Researcher: What sort of surface does this minibinder cover on its target, a DUF2829 domain-containing protein from Bacteroidales? Here are the sequences.

Target: MTKSEALKAMQEGQKVTHRFFTSHEWMTIENGKILFEDGGTCTISDFFHFRSDSIWENGWELYTNTNNHGNK

Starting binder: QLSRADEEKLRRTAREVAGGDEKLEAIFQERVRAIERREAGEEEDLSPEERFAAVLDRALRAFRRNNGFPEDFRRLLQ

Modeller: It covers aromatic side chains interspersed with charged ones, spread over loops, helices and strands, mainly using its own first and third helices. Every structure and binding effect here is computed, not measured. Each step changes the binder and is compared with the baseline, the best design so far. Changes carry forward only if they beat it.

Researcher: The first step changes helix 3: E to L at position 49, A to V at 54, R to G at 58 and R to F at 65.

Modeller: E49 touches target I55, A54 touches target F20, R58 hydrogen-bonds to that residue's backbone, and R65 forms a salt bridge with target D38. The variant ranks lower, with no dependable placement. Losing the bridge or putting flexible glycine in a helix may contribute.

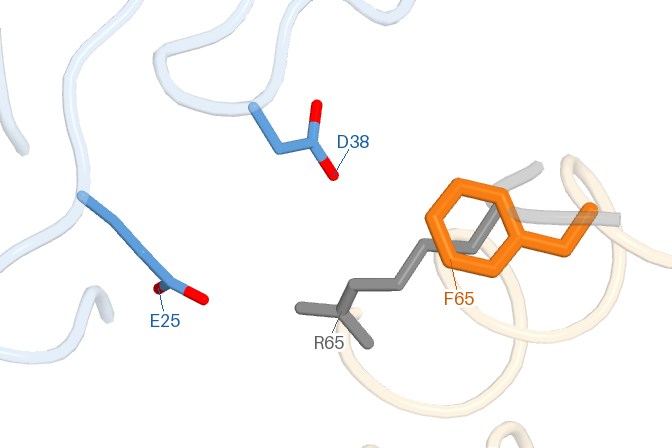
R to F at position 65 with target E25 and D38, showing the old side chain in gray, the new in orange and target residues in blue. Dashes in these pictures mark polar contacts in a single prediction; the discussion ignores those that don't recur across predictions.

Researcher: What about T to N at position 13, A to E at 54, R to A at 61 and R to E at 64?

Modeller: On the target, T13 meets F50, A54 meets F20, R61 lies against F21, E25 and F36, and R64 touches F36 while pairing with D38. The modelled interface deteriorates sharply and the pose is uncertain. Plausibly, alanine leaves aromatic rings uncovered and E64 repels D38.

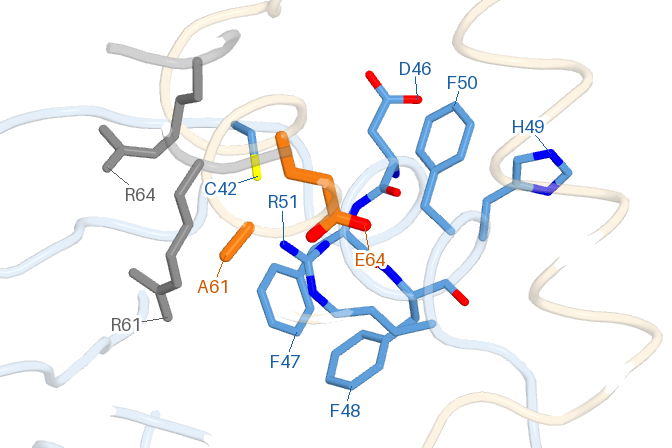
R to A at position 61 and R to E at 64, overlaid on the earlier pose, with target C42, F50 and R51.

Researcher: And E to F at position 16, E to F at 49, D to M at 57 and R to D at 64?

Modeller: E16 hydrogen-bonds to target H49, E49 touches target I55, and D57 and R64 bridge to target R51 and D38 respectively. Predicted binding is far worse, with no reliable arrangement. The greasier side chains probably cannot replace those polar pairings.

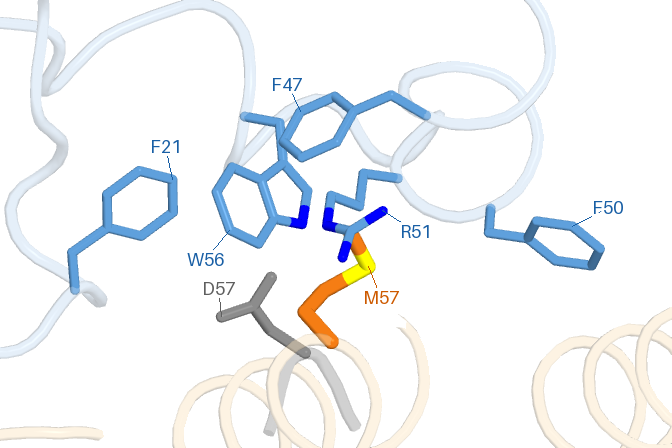
D to M at position 57, overlaid on the earlier pose, with target F21, R51 and W56.

Researcher: Take K to E at position 9, A to M at 53 and L to D at 60.

Modeller: K9 pairs with target D53, A53 nestles against target F20 and I55, and L60 covers target F50 and R51. This is greatly inferior by the score, and its position is unresolved. Charge reversal, crowding at 53 and an acid against an aromatic ring are all possible causes.

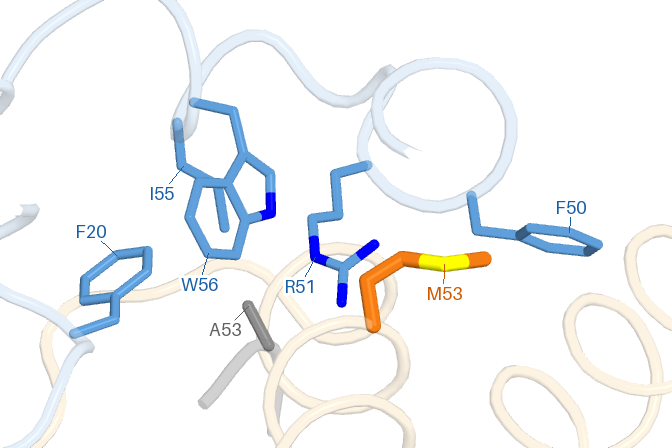
A to M at position 53, overlaid on the earlier pose, with target F20, I55 and W56.

Researcher: How about L to A at position 46, E to Q at 49, D to P at 57 and R to T at 61?

Modeller: Loop residue L46 rests on target F20 and E49 on target I55, while D57 and R61 share target F21. The design ranks much lower and finds no convincing pose. Proline is a suspect, since it disrupts helices and cannot keep D57's bridge to target R51.

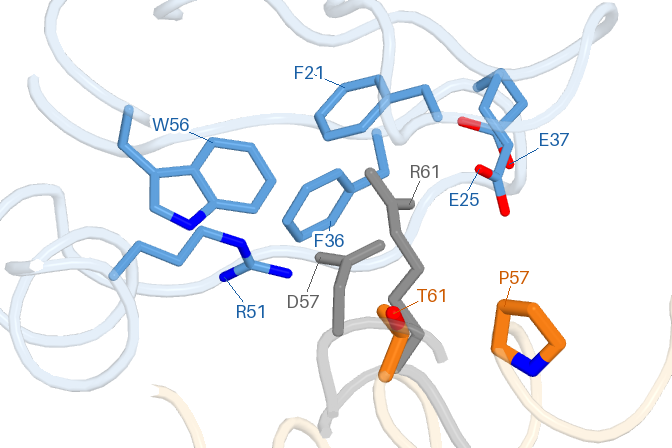
R to T at position 61 and D to P at 57, with target F21, E25 and R51.

Researcher: Suppose we change L to F at position 46, E to D at 49, E to P at 50 and R to E at 61.

Modeller: L46 and E50 touch target F20, and E50 also pairs with target R19. E49 meets target I55, and R61 adjoins target E25. The modelled interface deteriorates badly, leaving the new contacts unknown. Proline removes an acid from the bridge, and E61 may repel E25.

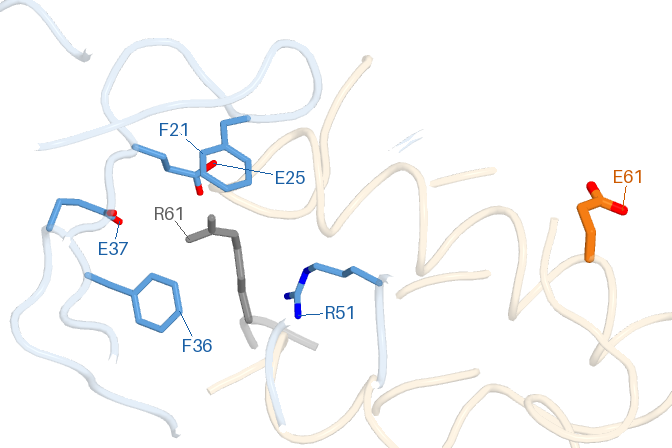
R to E at position 61, overlaid on the earlier pose, with target E25, E37 and R51.

Researcher: What of G to R at position 19, L to F at 46 and E to Q at 49?

Modeller: G19, in a loop, has no steady target contact. L46 touches target F20, and E49 touches target I55 near the like-charged target D53. The modelled interface improves, and this becomes the baseline. F46 reaches both R19 and F20 of the target, Q49 keeps I55, and the binder's new R19 makes no lasting contact. Broader packing and relieved repulsion could both help. F46 and Q49 each appeared in an earlier, lower-ranked variant, so the accompanying changes matter.

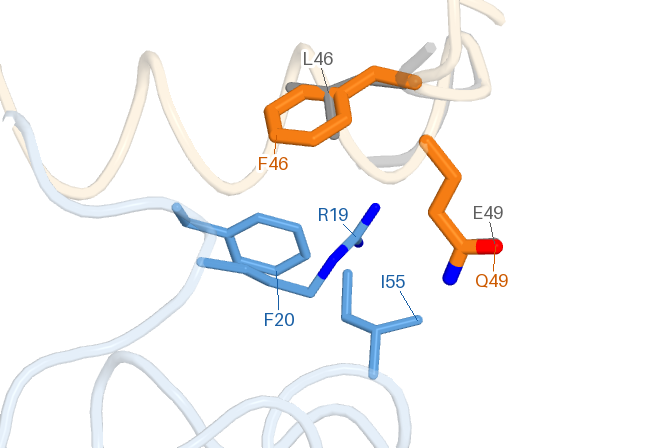
L to F at position 46 and E to Q at 49, with target R19, F20 and I55.

Researcher: Then V to P at position 17, L to M at 56, R to H at 64 and E to A at 71?

Modeller: V17 rests on target F50, L56 grazes it, R64 now touches target C42, and E71 has no regular partner. The variant is predicted to bind much worse, with no trustworthy pose. Proline may distort helix 1 where it meets F50.

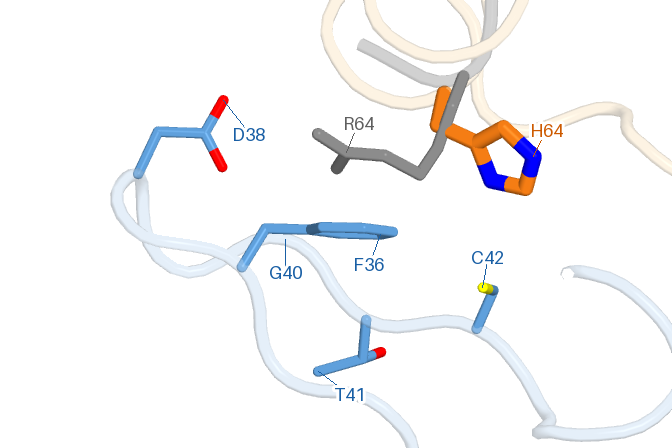
R to H at position 64, with target F36, D38 and C42.

Researcher: Consider A to L at position 53, L to V at 56 and L to F at 60, all in helix 3.

Modeller: A53 faces target F20 and I55, L56 brushes target F50, and L60 lies on target F50 and R51. The result ranks far lower and cannot be placed reliably. Both larger residues tried at 53 accompany steep drops, which suggests limited room without proving it.

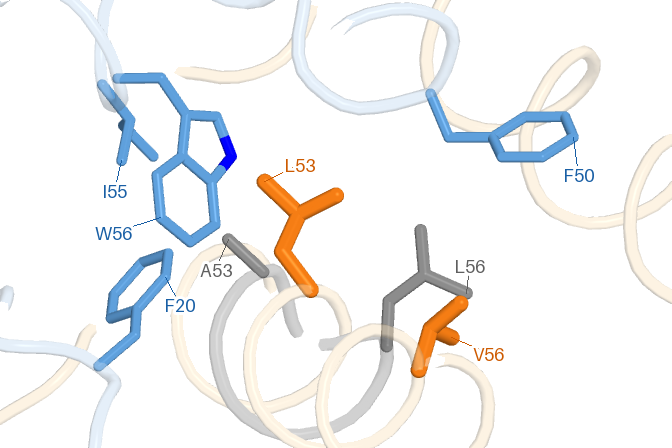
A to L at position 53 and L to V at 56, with target F20, F50 and I55.

Researcher: And E to R at position 22, Q to E at 49, F to L at 52 and F to N at 69?

Modeller: Only Q49 has a steady target partner, I55. By the score this is far inferior, and the docking is unclear. E49 restores an acid near target D53, but the starting design tolerates that, so replacing the phenylalanines may also unsettle the binder's fold.

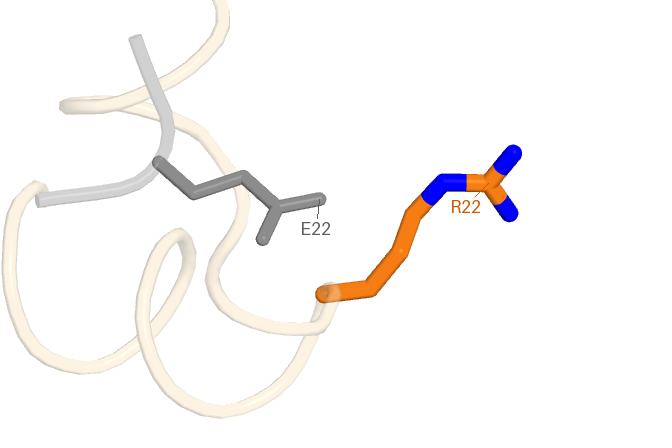
E to R at position 22, overlaid on the earlier pose, with no target residue close enough to draw.

Researcher: What happens with F to H at position 46, Q to K at 49, A to L at 54 and E to N at 71?

Modeller: F46 covers target R19 and F20, Q49 meets target I55, A54 meets target F20, and E71 has no steady partner. The modelled interface deteriorates greatly. H46 keeps only F20, K49 and L54 keep their partners, and N71 skims target C42 and T43. Binder R58 gains a bridge to target E25, but A53 loses both F20 and I55. Perhaps the bulkier leucine props the helix away.

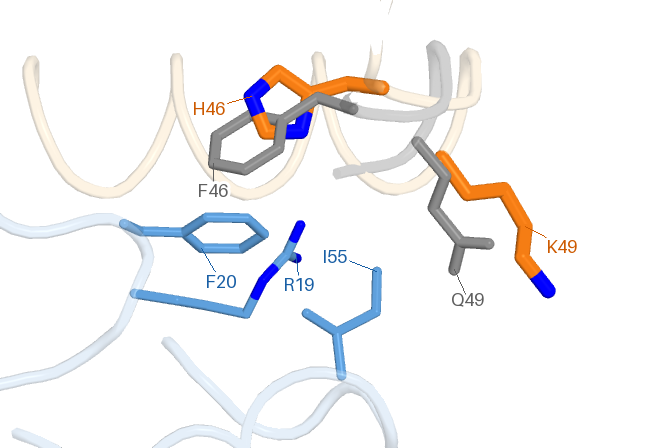
F to H at position 46 and Q to K at 49, with target R19, F20 and I55.

Researcher: Take E to M at position 7, V to A at 17, A to I at 34 and F to L at 46.

Modeller: V17 touches target F50, F46 touches target R19 and F20, and the others lack steady target contacts. Predicted binding is much worse, and no pose is dependable. Smaller side chains at 17 and 46 may cover the rings less well, although L46 serves in the starting design.

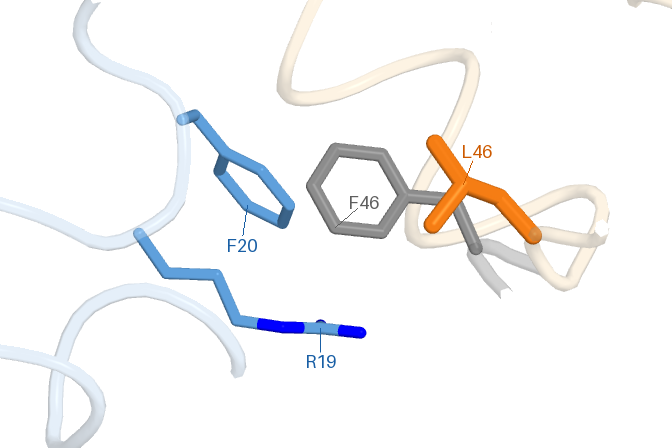
F to L at position 46, with target R19 and F20.

Researcher: How about E to D at position 39, A to V at 54, D to A at 72 and L to W at 76?

Modeller: Only A54 steadily touches the target, at F20. This ranks higher, so all these changes enter the baseline. V54 keeps F20 and the others still have no target partner. Meanwhile A53 loses target I55, D57 loses target F21, and R58 loses its hydrogen bond. Valine may fit F20 more snugly, but it also appeared in the lower-ranked first step, and the contacts do not clearly explain the gain.

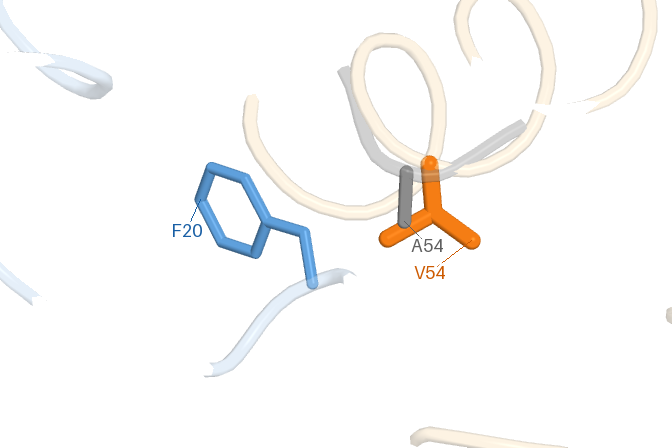
A to V at position 54, with target F20.

Researcher: What about F to A at position 46, E to D at 50, D to Q at 57 and R to L at 64?

Modeller: F46 covers target F20, while E50, D57 and R64 bridge to target R19, R51 and D38 respectively. The variant falls far below the baseline, its placement in doubt. Shortening one bridging residue and neutralizing the others probably weakens charge pairing, while alanine offers F20 little surface.

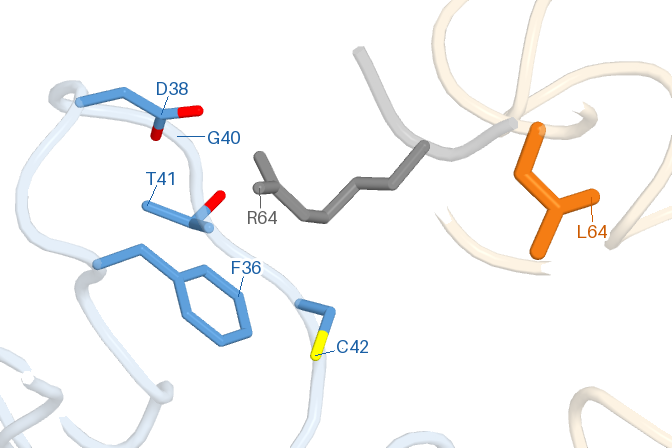
R to L at position 64, overlaid on the earlier pose, with target F36 and D38.

Researcher: Now K to A at position 9, E to N at 50, L to N at 60 and R to N at 64.

Modeller: K9, E50 and R64 pair with target D53, R19 and D38 respectively, and L60 rests on target F50 and R51. It is predicted to bind far worse, without a settled pose. Neutral replacements cannot form those bridges, and polar asparagine likely suits F50 poorly.

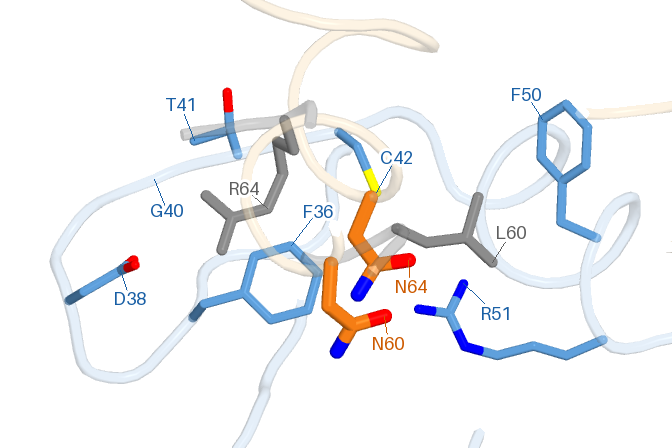
R to N at position 64 and L to N at 60, overlaid on the earlier pose, with target D38, F50 and R51.

Researcher: And V to A at position 17, E to R at 22, K to E at 23 and W to F at 76?

Modeller: V17 touches target F50, and the rest have no steady target partner. The design is much inferior by the score. The pose shifts: A17 loses F50, as does T13, and K9's bridge and E16's hydrogen bond disappear. Binder L2 and E7 meet F50 instead, and binder R31 pairs with target E25. Valine may help hold helix 1 in register, though the other changes could contribute.

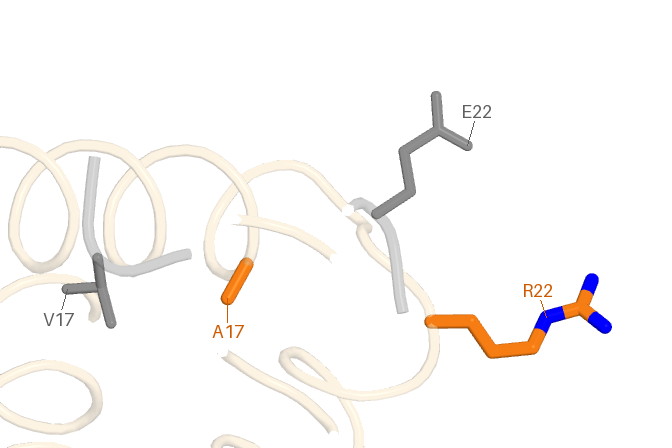
V to A at position 17 and E to R at 22, with the old binder overlaid on the new pose and no target residue close enough to draw.

Researcher: Consider F to M at position 46, Q to L at 49, D to I at 57 and R to N at 65.

Modeller: F46 lies on target R19 and F20, Q49 touches target I55, D57 pairs with target R51, and R65 only grazes target D38. The modelled interface deteriorates steeply, and the arrangement is uncertain. Every replacement of D57 tried accompanies a large drop, hinting that its bridge matters.

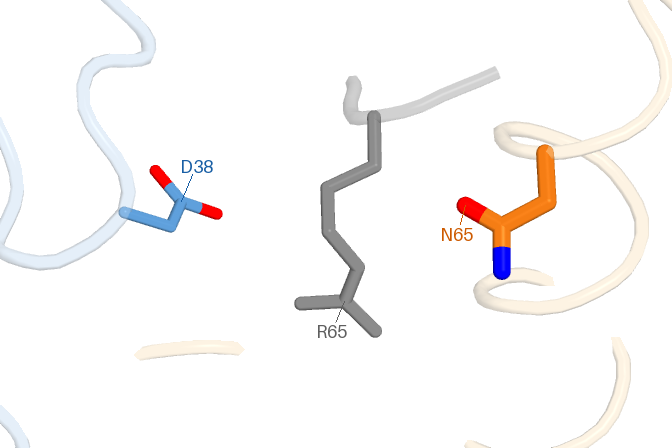
R to N at position 65, overlaid on the earlier pose, with target D38.

Researcher: What of E to L at position 36, E to M at 43, V to A at 55 and N to H at 66?

Modeller: None of these residues in helices 2 and 3 steadily touches the target. The variant is superior by the score and becomes the baseline. The replacements make no lasting target contacts either, so direct interactions cannot explain the gain. An effect on the binder's fold is possible.

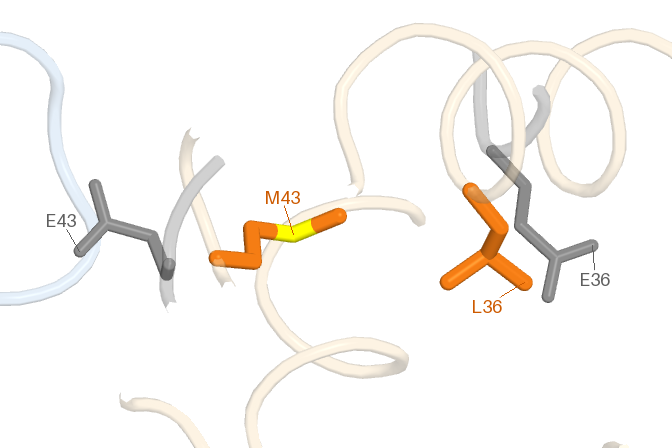
E to L at position 36 and E to M at 43, with no target residue close enough to draw.

Researcher: Which design is best overall?

Modeller: That last one, which ranks far above the start and has a confidently predicted interface. Its sequence is: QLSRADEEKLRRTAREVARGDEKLEAIFQERVRAILRRDAGEMEDFSPQERFAVALDRALRAFRRHNGFPEAFRRWLQ

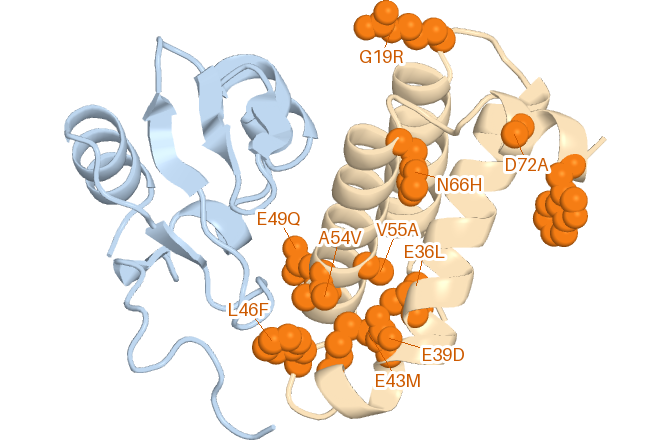
The final complex, with the target pale blue, the binder pale orange and side chains that differ from the start as orange spheres.

Researcher: So what does this target want from a binder?

Modeller: The predictions favor close-fitting cover for its aromatic rings. Target F20 takes an aromatic F46, a small A53 and a modest V54. Target F50 takes T13 and the hydrophobic V17 and L60, and target I55 takes A53 and a neutral Q49.

They also favor matched polar partners: K9 for target D53, E16 for target H49, E50 for target R19 and D57 for target R51. Long, basic R61 and R65 pair with the acidic patch of target E25, E37 and D38, while R64 covers target F36.

They argue against proline in the contacting helices, bulk at 53, shrinking V17, polar residues at 60 and stripping or reversing the paired charges. Because the changes come in groups, each of these preferences remains an inference.